The binder, a nanobody, covered a mostly helical surface of a MerR family transcriptional regulator from Actinomycetes, where leucines and a phenylalanine lay among polar and acidic side chains. All structures, and all gains or losses in binding, were computed rather than measured.

Target sequence: MLSIGEFARLAGVSVRMLRHYDRLGLLRPERVDLHSGYRRYAAAQLERANQLVALKDLGFTLEQVGVLLDDGVDAAARD

Starting design: QVQLVESGGGSVQAGGSLRLSCAASGSTSSAVVFGWFRQAPGKEREGVAALLPETGLKYYADSVKGRFTVSLDNAKNTVYLQMNSLKPEDTALYYCAAVARSPSGNYPGSTKSYWGQGTQVTVSA

Structure prediction before any mutation:
Amino acid sequence: MLSIGEFARLAGVSVRMLRHYDRLGLLRPERVDLHSGYRRYAAAQLERANQLVALKDLGFTLEQVGVLLDDGVDAAARD
Amino acid sequence: QVQLVESGGGSVQAGGSLRLSCAASGSTSSAVVFGWFRQAPGKEREGVAALLPETGLKYYADSVKGRFTVSLDNAKNTVYLQMNSLKPEDTALYYCAAVARSPSGNYPGSTKSYWGQGTQVTVSA
């Protein structure tokens, strides 16, 4: 399990962007500690992060990325 | 290193069909995303369709949903865009694009974008 900082470094995105993806339901941590709120990511999630980054880098909007990946997107959270 | 070459563009009357091809050469087995984009004169480039090879998931812009189909032939390393029920507003230069893992990269963040030169599609009223 990776911390949000470790995952951000490996995925090539900022911690702020990872929190944004979590809020939008595009990429949620594998586990969140109930007491501390500490986010933990699995190494397997790096593939989804790579897909998110790749789609965004080509010029798709995060809304379009959410439609494509379709799971866990919360329209209210993206605002 | 990946090279992308589009073909299949041309002129067609409204209601017609065209099939675009994007031949990929080089190390395409590491592709994360294939995409089709288009740009009409005086407008910004827009994403039309995308395909994720690993999952098979596909995306279409609302303006083309139900009319266009993206597909991948792994044996030929070729991405297709089947365009049916074409409208004059589909007139644009169409680009194939890909994001692939860098040969030297050990992490998902080590990717590179590749773009074709484009193929013109013109739809007459």
């Amino acid at each position: 399990m990776l911390s949000i900082g470790e995952f951000a470094r490996l995925a090539g995105v900022s911690v702020r962007m990872l929190r944004h993806y979590d809020r939008l339901g595009l990429l949620r941590p594998e586990r969140v500690d109930l007491h501390s709120g500490y986010r933990r990511y699995a190494a397997a999630q790096l593939e989804r992060a790579n897909q998110l980054v790749a789609l965004k880098d080509l010029g798709f909007t995060l809304e379009q990325v959410g439609v494509l990946l379709d799971d866990g997107v919360d329209a209210a959270a993206r605002d | 290193q990946v090279q992308l070459v589009e073909s299949g563009g041309g002129s067609v009357q409204a209601g017609g069909s065209l099939r675009l091809s994007c031949a990929a050469s080089g190390s395409t087995s590491s592709a994360v995303v294939f995409g089709w984009f288009r740009q009409a004169p005086g407008k910004e480039r827009e994403g039309v369709a995308a395909l994720l090879p690993e999952t098979g998931l596909k995306y279409y812009a609302d303006s083309v949903k139900g009319r266009f189909t993206v597909s991948l032939d792994n044996a030929k390393n070729t991405v297709y865009l089947q365009m049916n029920s074409l409208k004059p507003e589909d007139t644009a230069l169409y680009y194939c694009a890909a994001v692939a893992r860098s040969p030297s990269g050990n992490y998902p963040g080590s990717t590179k974008s590749y773009w074709g030169q484009g193929t013109q599609v013109t739809v007459s009223a």

Numbering runs sequentially along each chain, without an antibody scheme. At the outset, the binder's CDR1 loop lay on the target's helix from Asn50 to Leu58, CDR2 reached the target's Phe60 and Leu68, and CDR3 touched the target's Leu46, Asn50, Ala54 and Leu58. Each variant was built from, and compared with, the best design so far, called the working design.

## Variant 1: CDR3

The binder's Val99, against the target's Ala54 and Leu58, was changed to Gly, and Pro108, against the target's Leu46 and Asn50, to Ala. The swaps brought a predicted gain in affinity, and this became the working design. Both new residues only grazed the target, but the binder's Tyr107 now met the target's Leu46, and Thr111 its Ala54. Smaller, less rigid residues may have let the loop settle differently.

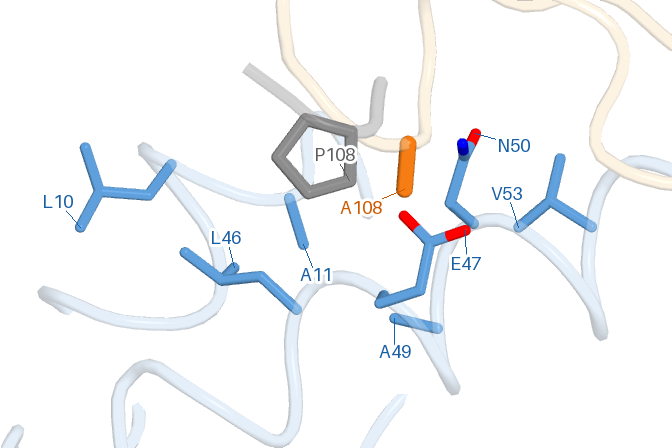
Pro108 to Ala near the target's Leu10, Leu46 and Asn50, with the old side chain gray, the new one orange and target residues blue. Each close-up shows one of several predicted models, with close polar atoms joined by dashes; only those that persist from model to model count as bonds in the text.

## Variant 2: CDR1 and CDR2

The swaps were Val33 to Ser, Gly35 to Met and Glu54 to Asn. Val33 had rested on the target's Ala54, Leu55 and Leu58, Gly35 had no lasting contact, and Glu54 lay on the target's Glu47 and hydrogen-bonded to its Gln51. The computed verdict was strongly detrimental. No reliable binding pose emerged, though a hydroxyl against leucines or added bulk at position 35 could have contributed.

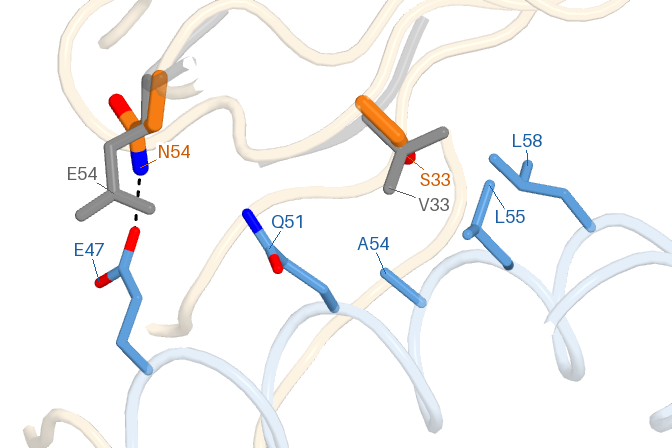
Val33 to Ser and Glu54 to Asn, with the target's Glu47, Gln51, Leu55 and Leu58.

## Variant 3: CDR1 and CDR3

This variant changed Val32 to Tyr, Val33 to Asn and Ala98 to Ile. Val32 had touched the target's Asn50 and Gln51, Val33 its nonpolar Ala54, Leu55 and Leu58, and Ala98 just the edge of its Leu58. The predicted effect on binding was unfavorable. The binder shifted, Tyr32 found no steady partner, and Asn33 kept only the target's Leu58. A polar amide probably suited this greasy patch poorly.

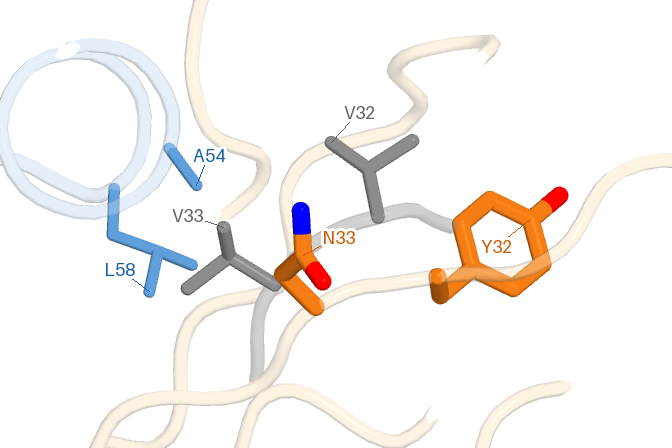
Val33 to Asn and Val32 to Tyr near the target's Ala54 and Leu58, with the old binder overlaid on the new pose.

## Variant 4: CDR2 and CDR3

The swaps were Ala50 to Trp, Glu54 to Arg and Gly109 to Thr. Ala50 had touched the target's Phe60, Glu54 faced the like charge of its Glu47, and Gly109 grazed its Ala11. So altered, the binder was expected to bind about as well as the working design, which was retained. Trp50 spread over the target's Leu55, Phe60, Val67 and Leu68, Arg54 formed a salt bridge with its Glu47, and Thr109 hydrogen-bonded to its Leu10 backbone. The binder's Val33, Leu52 and Tyr59 each lost a hydrophobic contact, perhaps cancelling these gains.

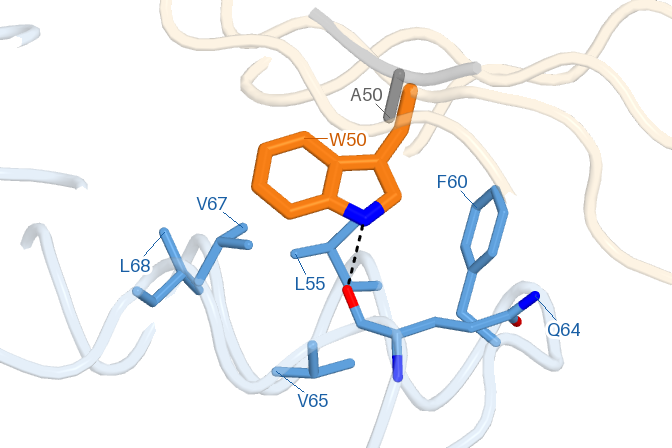
Ala50 to Trp among the target's Leu55, Phe60, Gln64, Val67 and Leu68.

## Variant 5: CDR2 and CDR3

The binder's Leu52, which lay on the target's Leu68, went to Gln, and Tyr107, on the target's Leu46 and Asn50, to Trp. A great deal of predicted affinity was lost, and the binder could not be placed with confidence. An amide against leucine may have been costly, but the larger ring could also have been responsible.

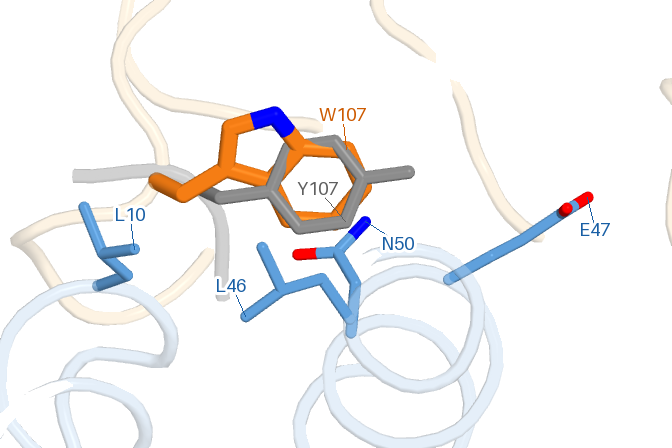
Tyr107 to Trp near the target's Leu10, Leu46, Glu47 and Asn50.

## Variant 6: CDR2 and CDR3

Here the swaps were Leu57 to Ile and Thr111 to Asp, at positions touching the target's Leu68 and Ala54, respectively. The calculation judged them detrimental. Ile57 kept the target's Leu68 and added its Gly72, whereas Asp111 had no stable contact. A carboxylate was probably a poor match for a helix face bearing the target's Ala54 and acidic Asp57.

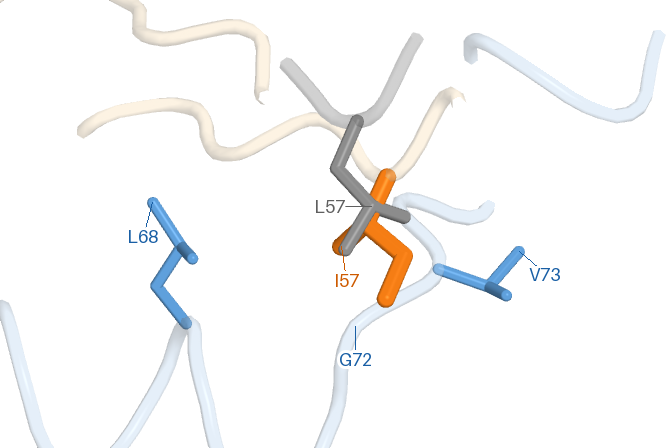
Leu57 to Ile beside the target's Leu68, Gly72 and Val73.

## Variant 7: CDR2 and CDR3

This variant combined Leu52 to Met, Ala108 to Leu and Ser113 to Gly. Leu52 had pressed on the target's Leu68, while Ala108 brushed its Leu10 and Ser113 its Asp57 and Leu58. The modelled effect was very unfavorable, with no dependable pose. Methionine is also nonpolar, so either shape mattered at position 52 or the CDR3 swaps did the damage.

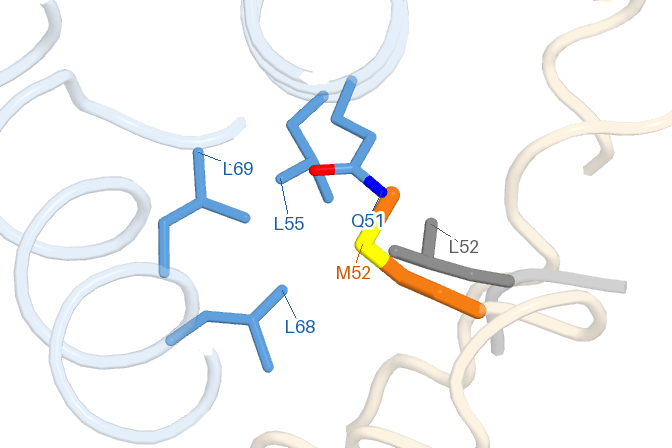
Leu52 to Met near the target's Gln51, Leu55, Leu68 and Leu69.

## Variant 8: CDR2 and CDR3

The swaps were Leu57 to His, Asn106 to Ile and Tyr107 to Arg. Leu57 had touched the target's Leu68, Asn106 nothing consistently, and Tyr107 the target's Leu46 and Asn50. The binder was predicted to be much like the working design in strength and did not replace it. His57 hydrogen-bonded to the target's Leu68 backbone and touched its Asp71, Ile106 stayed free, and Arg107 grazed its Arg9. The tyrosine's packing therefore seemed replaceable.

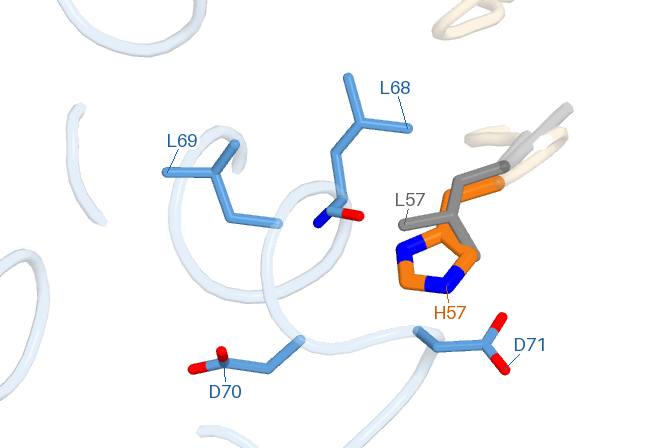
Leu57 to His beside the target's Leu68 and Asp71.

## Variant 9: CDR2

The binder's Leu52, on the target's Leu68, was changed to Glu, and Glu54, beside the target's Glu47 and Gln51, to Tyr. Computed affinity fell sharply, and no convincing complex was found. Placing a charge among the target's leucines was the likelier cause, although it was not tested alone.

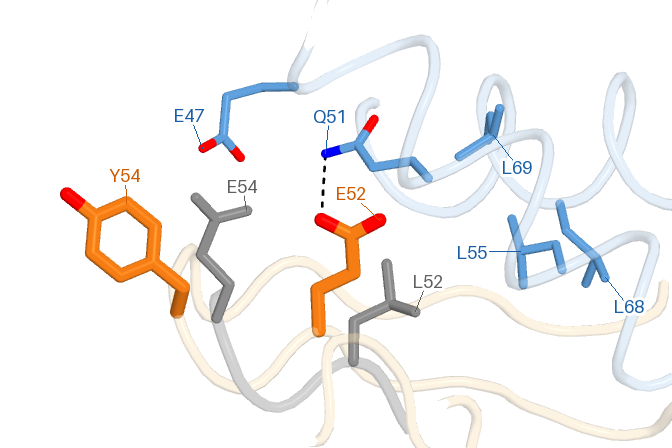
Leu52 to Glu and Glu54 to Tyr, with the target's Glu47, Gln51, Leu55 and Leu68.

## Variant 10: CDR1 and CDR3

The swaps were Gly35 to Lys, Tyr107 to Arg and Ala108 to Leu. Gly35 had no regular partner, Tyr107 lay on the target's Leu46 and Asn50, and Ala108 skimmed its Leu10. The computed verdict was severely detrimental, and the pose was uncertain. Since Arg107 had been tolerated in variant 8, suspicion fell on the added bulk at positions 35 and 108.

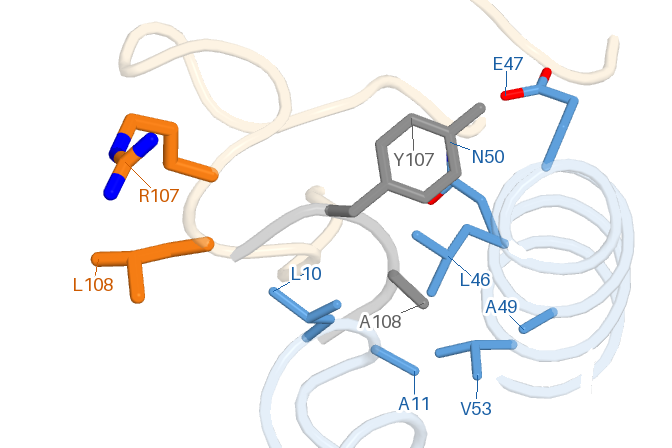
Tyr107 to Arg and Ala108 to Leu near the target's Leu10, Leu46 and Asn50, with the variant overlaid on the earlier pose.

## Variant 11: CDR3

The binder's Gly99, in slight contact with the target's Ala54 and Leu58, went to Arg, and Tyr107, on the target's Leu46 and Asn50, to Leu. The predicted effect was unfavorable. Arg99 formed a salt bridge with the target's Asp57 and lay on its Ala54, which the binder's Thr111 no longer touched, while Leu107 only brushed the target's Asn50. The charge pair apparently did not repay the lost packing.

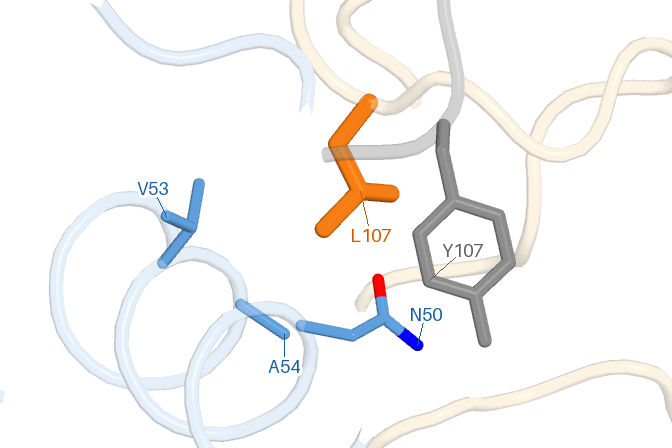
Tyr107 to Leu near the target's Asn50, Val53 and Ala54, with the old binder overlaid on the new pose.

## Variant 12: CDR3

This variant changed Tyr107 to Gly, Gly109 to Tyr and Thr111 to Ser. Tyr107 had covered the target's Leu46 and Asn50, Gly109 grazed its Ala11, and Thr111 touched its Ala54. The result was expected to be a stronger binder and became the working design.

Tyr109 now lay on the target's Asn50 and made a backbone-to-backbone hydrogen bond with its Leu10, while Ser111 hydrogen-bonded to its Asp57. The binder's unchanged Arg101 also gained hydrogen bonds, to the target's Asn50 and Ala11 backbone. Moving the ring along the loop may have made room for this polar network.

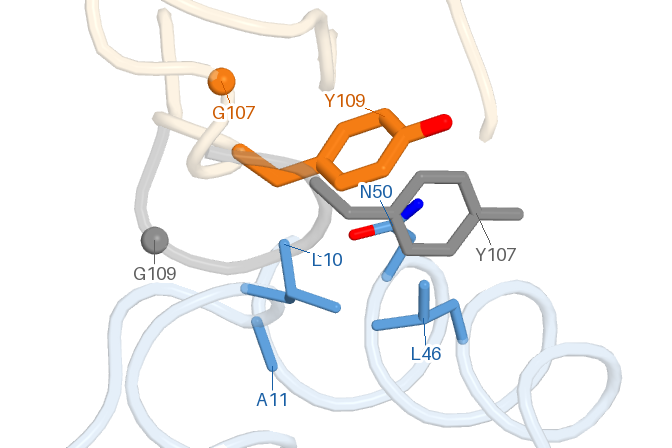
Gly109 to Tyr and Tyr107 to Gly near the target's Leu10, Ala11, Leu46 and Asn50, with the old binder overlaid on the new pose.

## Variant 13: CDR3

The swaps were Ala108 to Gly and Tyr109 to Leu. Ala108 had rested on the target's Leu10, and Tyr109 had bonded to that residue's backbone and covered the target's Asn50. Predicted affinity dropped. Leu109 kept the backbone bond but lost the target's Asn50, and Gly108 made only glancing contacts. Both the ring and the methyl group may have supplied useful packing.

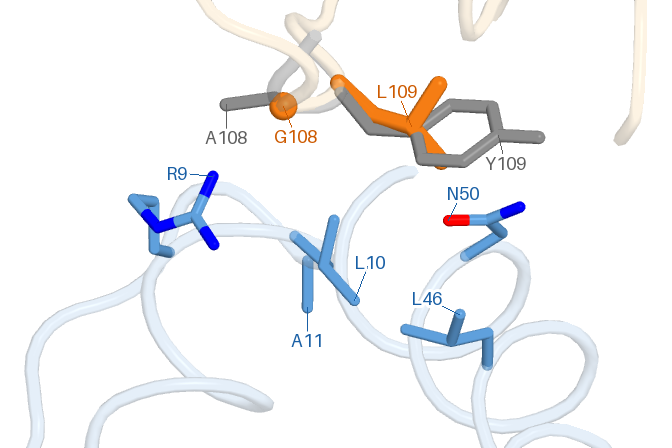
Tyr109 to Leu and Ala108 to Gly, with the target's Arg9, Leu10 and Asn50.

## Variant 14: CDR1 and CDR2

Here the swaps were Val33 to Ala, Leu52 to Ile and Lys58 to Thr. Val33 had touched the target's Ala54, Leu55 and Leu58, Leu52 its Gln51 and Leu68, and Lys58 just the edge of its Leu68. The calculation judged the set beneficial, and all three were carried forward. Ile52 kept the old contacts and added the target's Leu55 and Leu69, Ala33 retained only the target's Leu55, and Thr58 stayed peripheral. The smaller alanine and reshaped branch may together have fitted the leucine patch more closely.

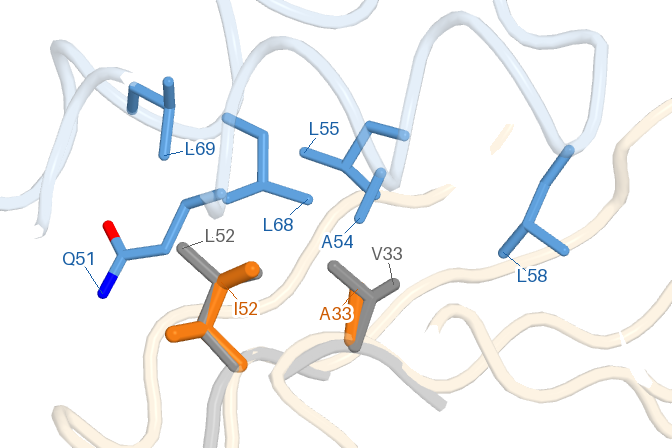
Leu52 to Ile and Val33 to Ala, with the target's Gln51, Leu55, Leu68 and Leu69.

## Variant 15: CDR2 and CDR3

The swaps were Leu57 to Trp, Gly99 to Pro and Asn106 to Phe. Leu57 by now lay on the target's Asp71 and Gly72, while Gly99 grazed its Ala54 and Leu58, and Asn106 its Arg9. The modelled effect was strongly unfavorable. Trp57 moved onto the target's Val67 and Leu68, and Pro99 pressed on its Ala54 and Leu58, but the binder's Tyr109 and Ser111 lost their hydrogen bonds. A rigid proline may have distorted CDR3.

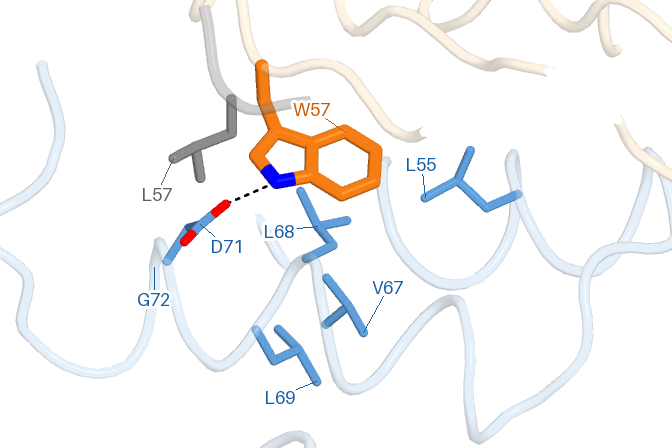
Leu57 to Trp near the target's Val67, Leu68, Asp71 and Gly72.

## Variant 16: CDR2 and CDR3

This variant combined Ile52 to Tyr, Asn106 to Ile and Gly107 to Asp. Ile52 had nestled among the target's Gln51, Leu55, Leu68 and Leu69, while Asn106 skimmed its Arg9 and Gly107 its Leu10. The binder was predicted to be far weaker than the working design and had no trustworthy pose. Tyrosine may have been too large for the site, though Asp107 could have contributed.

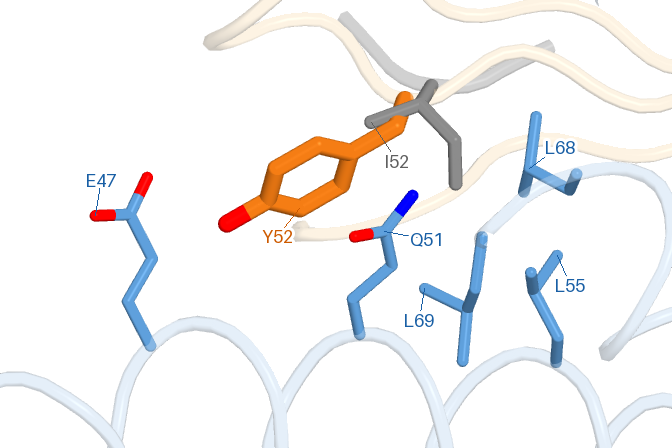
Ile52 to Tyr among the target's Gln51, Leu55, Leu68 and Leu69.

## Variant 17: CDR2 and CDR3

The swaps were Leu57 to Lys, Gly99 to Glu and Gly107 to Tyr. Leu57 had lain on the target's Asp71 and Gly72, Gly99 close to its Ala54 and Leu58, and Gly107 close to its Leu10. Computed affinity declined. Lys57 kept only the target's Gly72, Tyr107 met its Arg9 and Leu10, and Glu99 approached the like charge of its Asp57. The binder's Tyr109 and Ser111 again lost their hydrogen bonds, suggesting that this loop arrangement needed room at position 99.

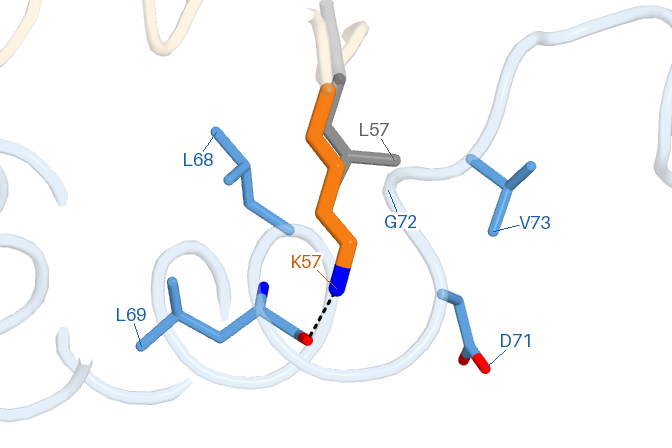
Leu57 to Lys beside the target's Leu68, Asp71 and Gly72.

## Variant 18: CDR2

This variant changed Ile52 to Leu, Leu57 to Arg and Thr58 to Lys. Ile52 had touched the target's Gln51, Leu55, Leu68 and Leu69, Leu57 its Asp71 and Gly72, and Thr58, faintly, its Leu68. The swaps were predicted to be inconsequential and were not kept. Leu52 held only the target's Leu55 and Leu68, but Arg57 hydrogen-bonded to the target's backbone at Val67 and Leu68, possibly compensating.

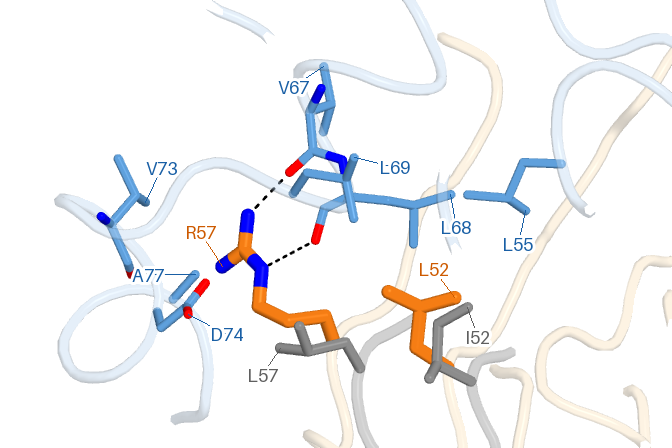
Leu57 to Arg and Ile52 to Leu, with the target's Leu55, Val67, Leu68 and Leu69.

## Variant 19: CDR1 and CDR3

The swaps were Val32 to Ala, Ala108 to Val and Ser111 to Thr. Val32 had touched the target's Gln51, Ala108 had brushed its Arg9 and Leu10, and Ser111 had hydrogen-bonded to its Asp57. The predicted effect was very unfavorable. Ala32 moved to the target's Asn50, Val108 grazed its Arg9 and Gly12, and Thr111 touched its Ala54 and Asp57 without the hydrogen bond. These modest contact changes did not fully explain so large a loss.

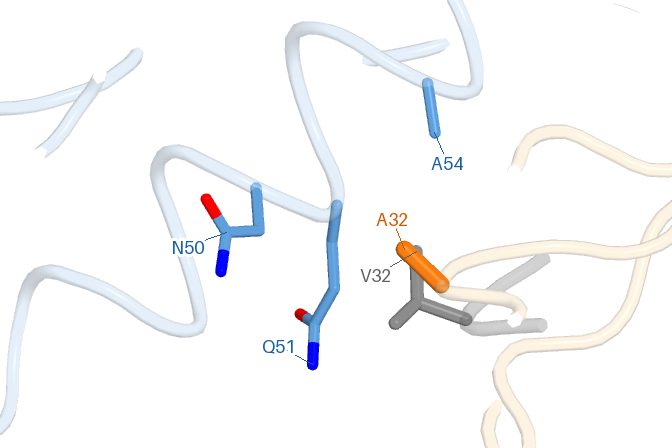
Val32 to Ala near the target's Asn50, Gln51 and Ala54.

## What the target wanted

The best design overall was variant 14, which included the swaps from variants 1 and 12. It was predicted to bind far better than the starting design, with a confidently modelled interface.

Final design: QVQLVESGGGSVQAGGSLRLSCAASGSTSSAVAFGWFRQAPGKEREGVAALIPETGLTYYADSVKGRFTVSLDNAKNTVYLQMNSLKPEDTALYYCAAGARSPSGNGAYSSKSYWGQGTQVTVSA

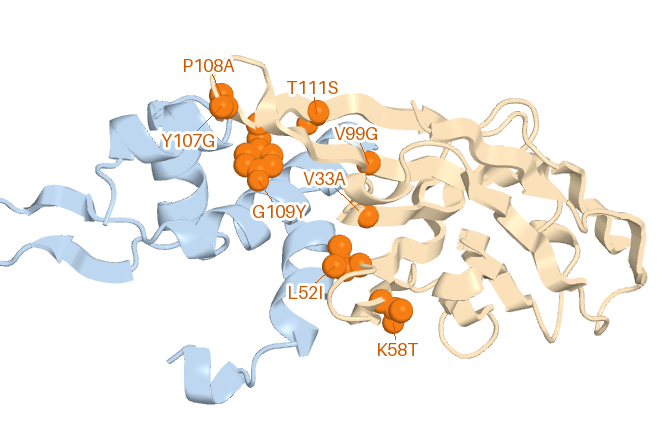
The final complex, with the target pale blue, the binder pale orange and side chains that differ from the start as orange spheres.

Because swaps came in groups, the preferences at single positions remained inferences. The predictions favored nonpolar cover for the target's Leu55, Leu58, Phe60 and Leu68. On the binder, that meant Ile or Leu at 52 and Ala or Val at 33, supported by Ala50 and the unvaried Phe37, Tyr59 and Trp115. Tyr59 also hydrogen-bonded to the target's Gln64. At the patch's rim, binder position 57 accepted Leu, or His or Arg bonding to the target's backbone.

In CDR3, the predictions favored small residues (Gly99, Gly107 and Ala108) around a few specific contacts. These were Arg101 and Tyr109 against the target's Asn50 and its backbone at Leu10 and Ala11, and Ser111 bonded to the target's Asp57.

On the binder, the predictions argued against Gln, Glu, Met or Tyr at 52, polar residues at 33, long side chains at 35, Leu or Val at 108, and acids near the target's Asp57. Neither variant that added a salt bridge came out ahead, so the safer course appeared to be preserving the hydrophobic fit and the CDR3 hydrogen bonds.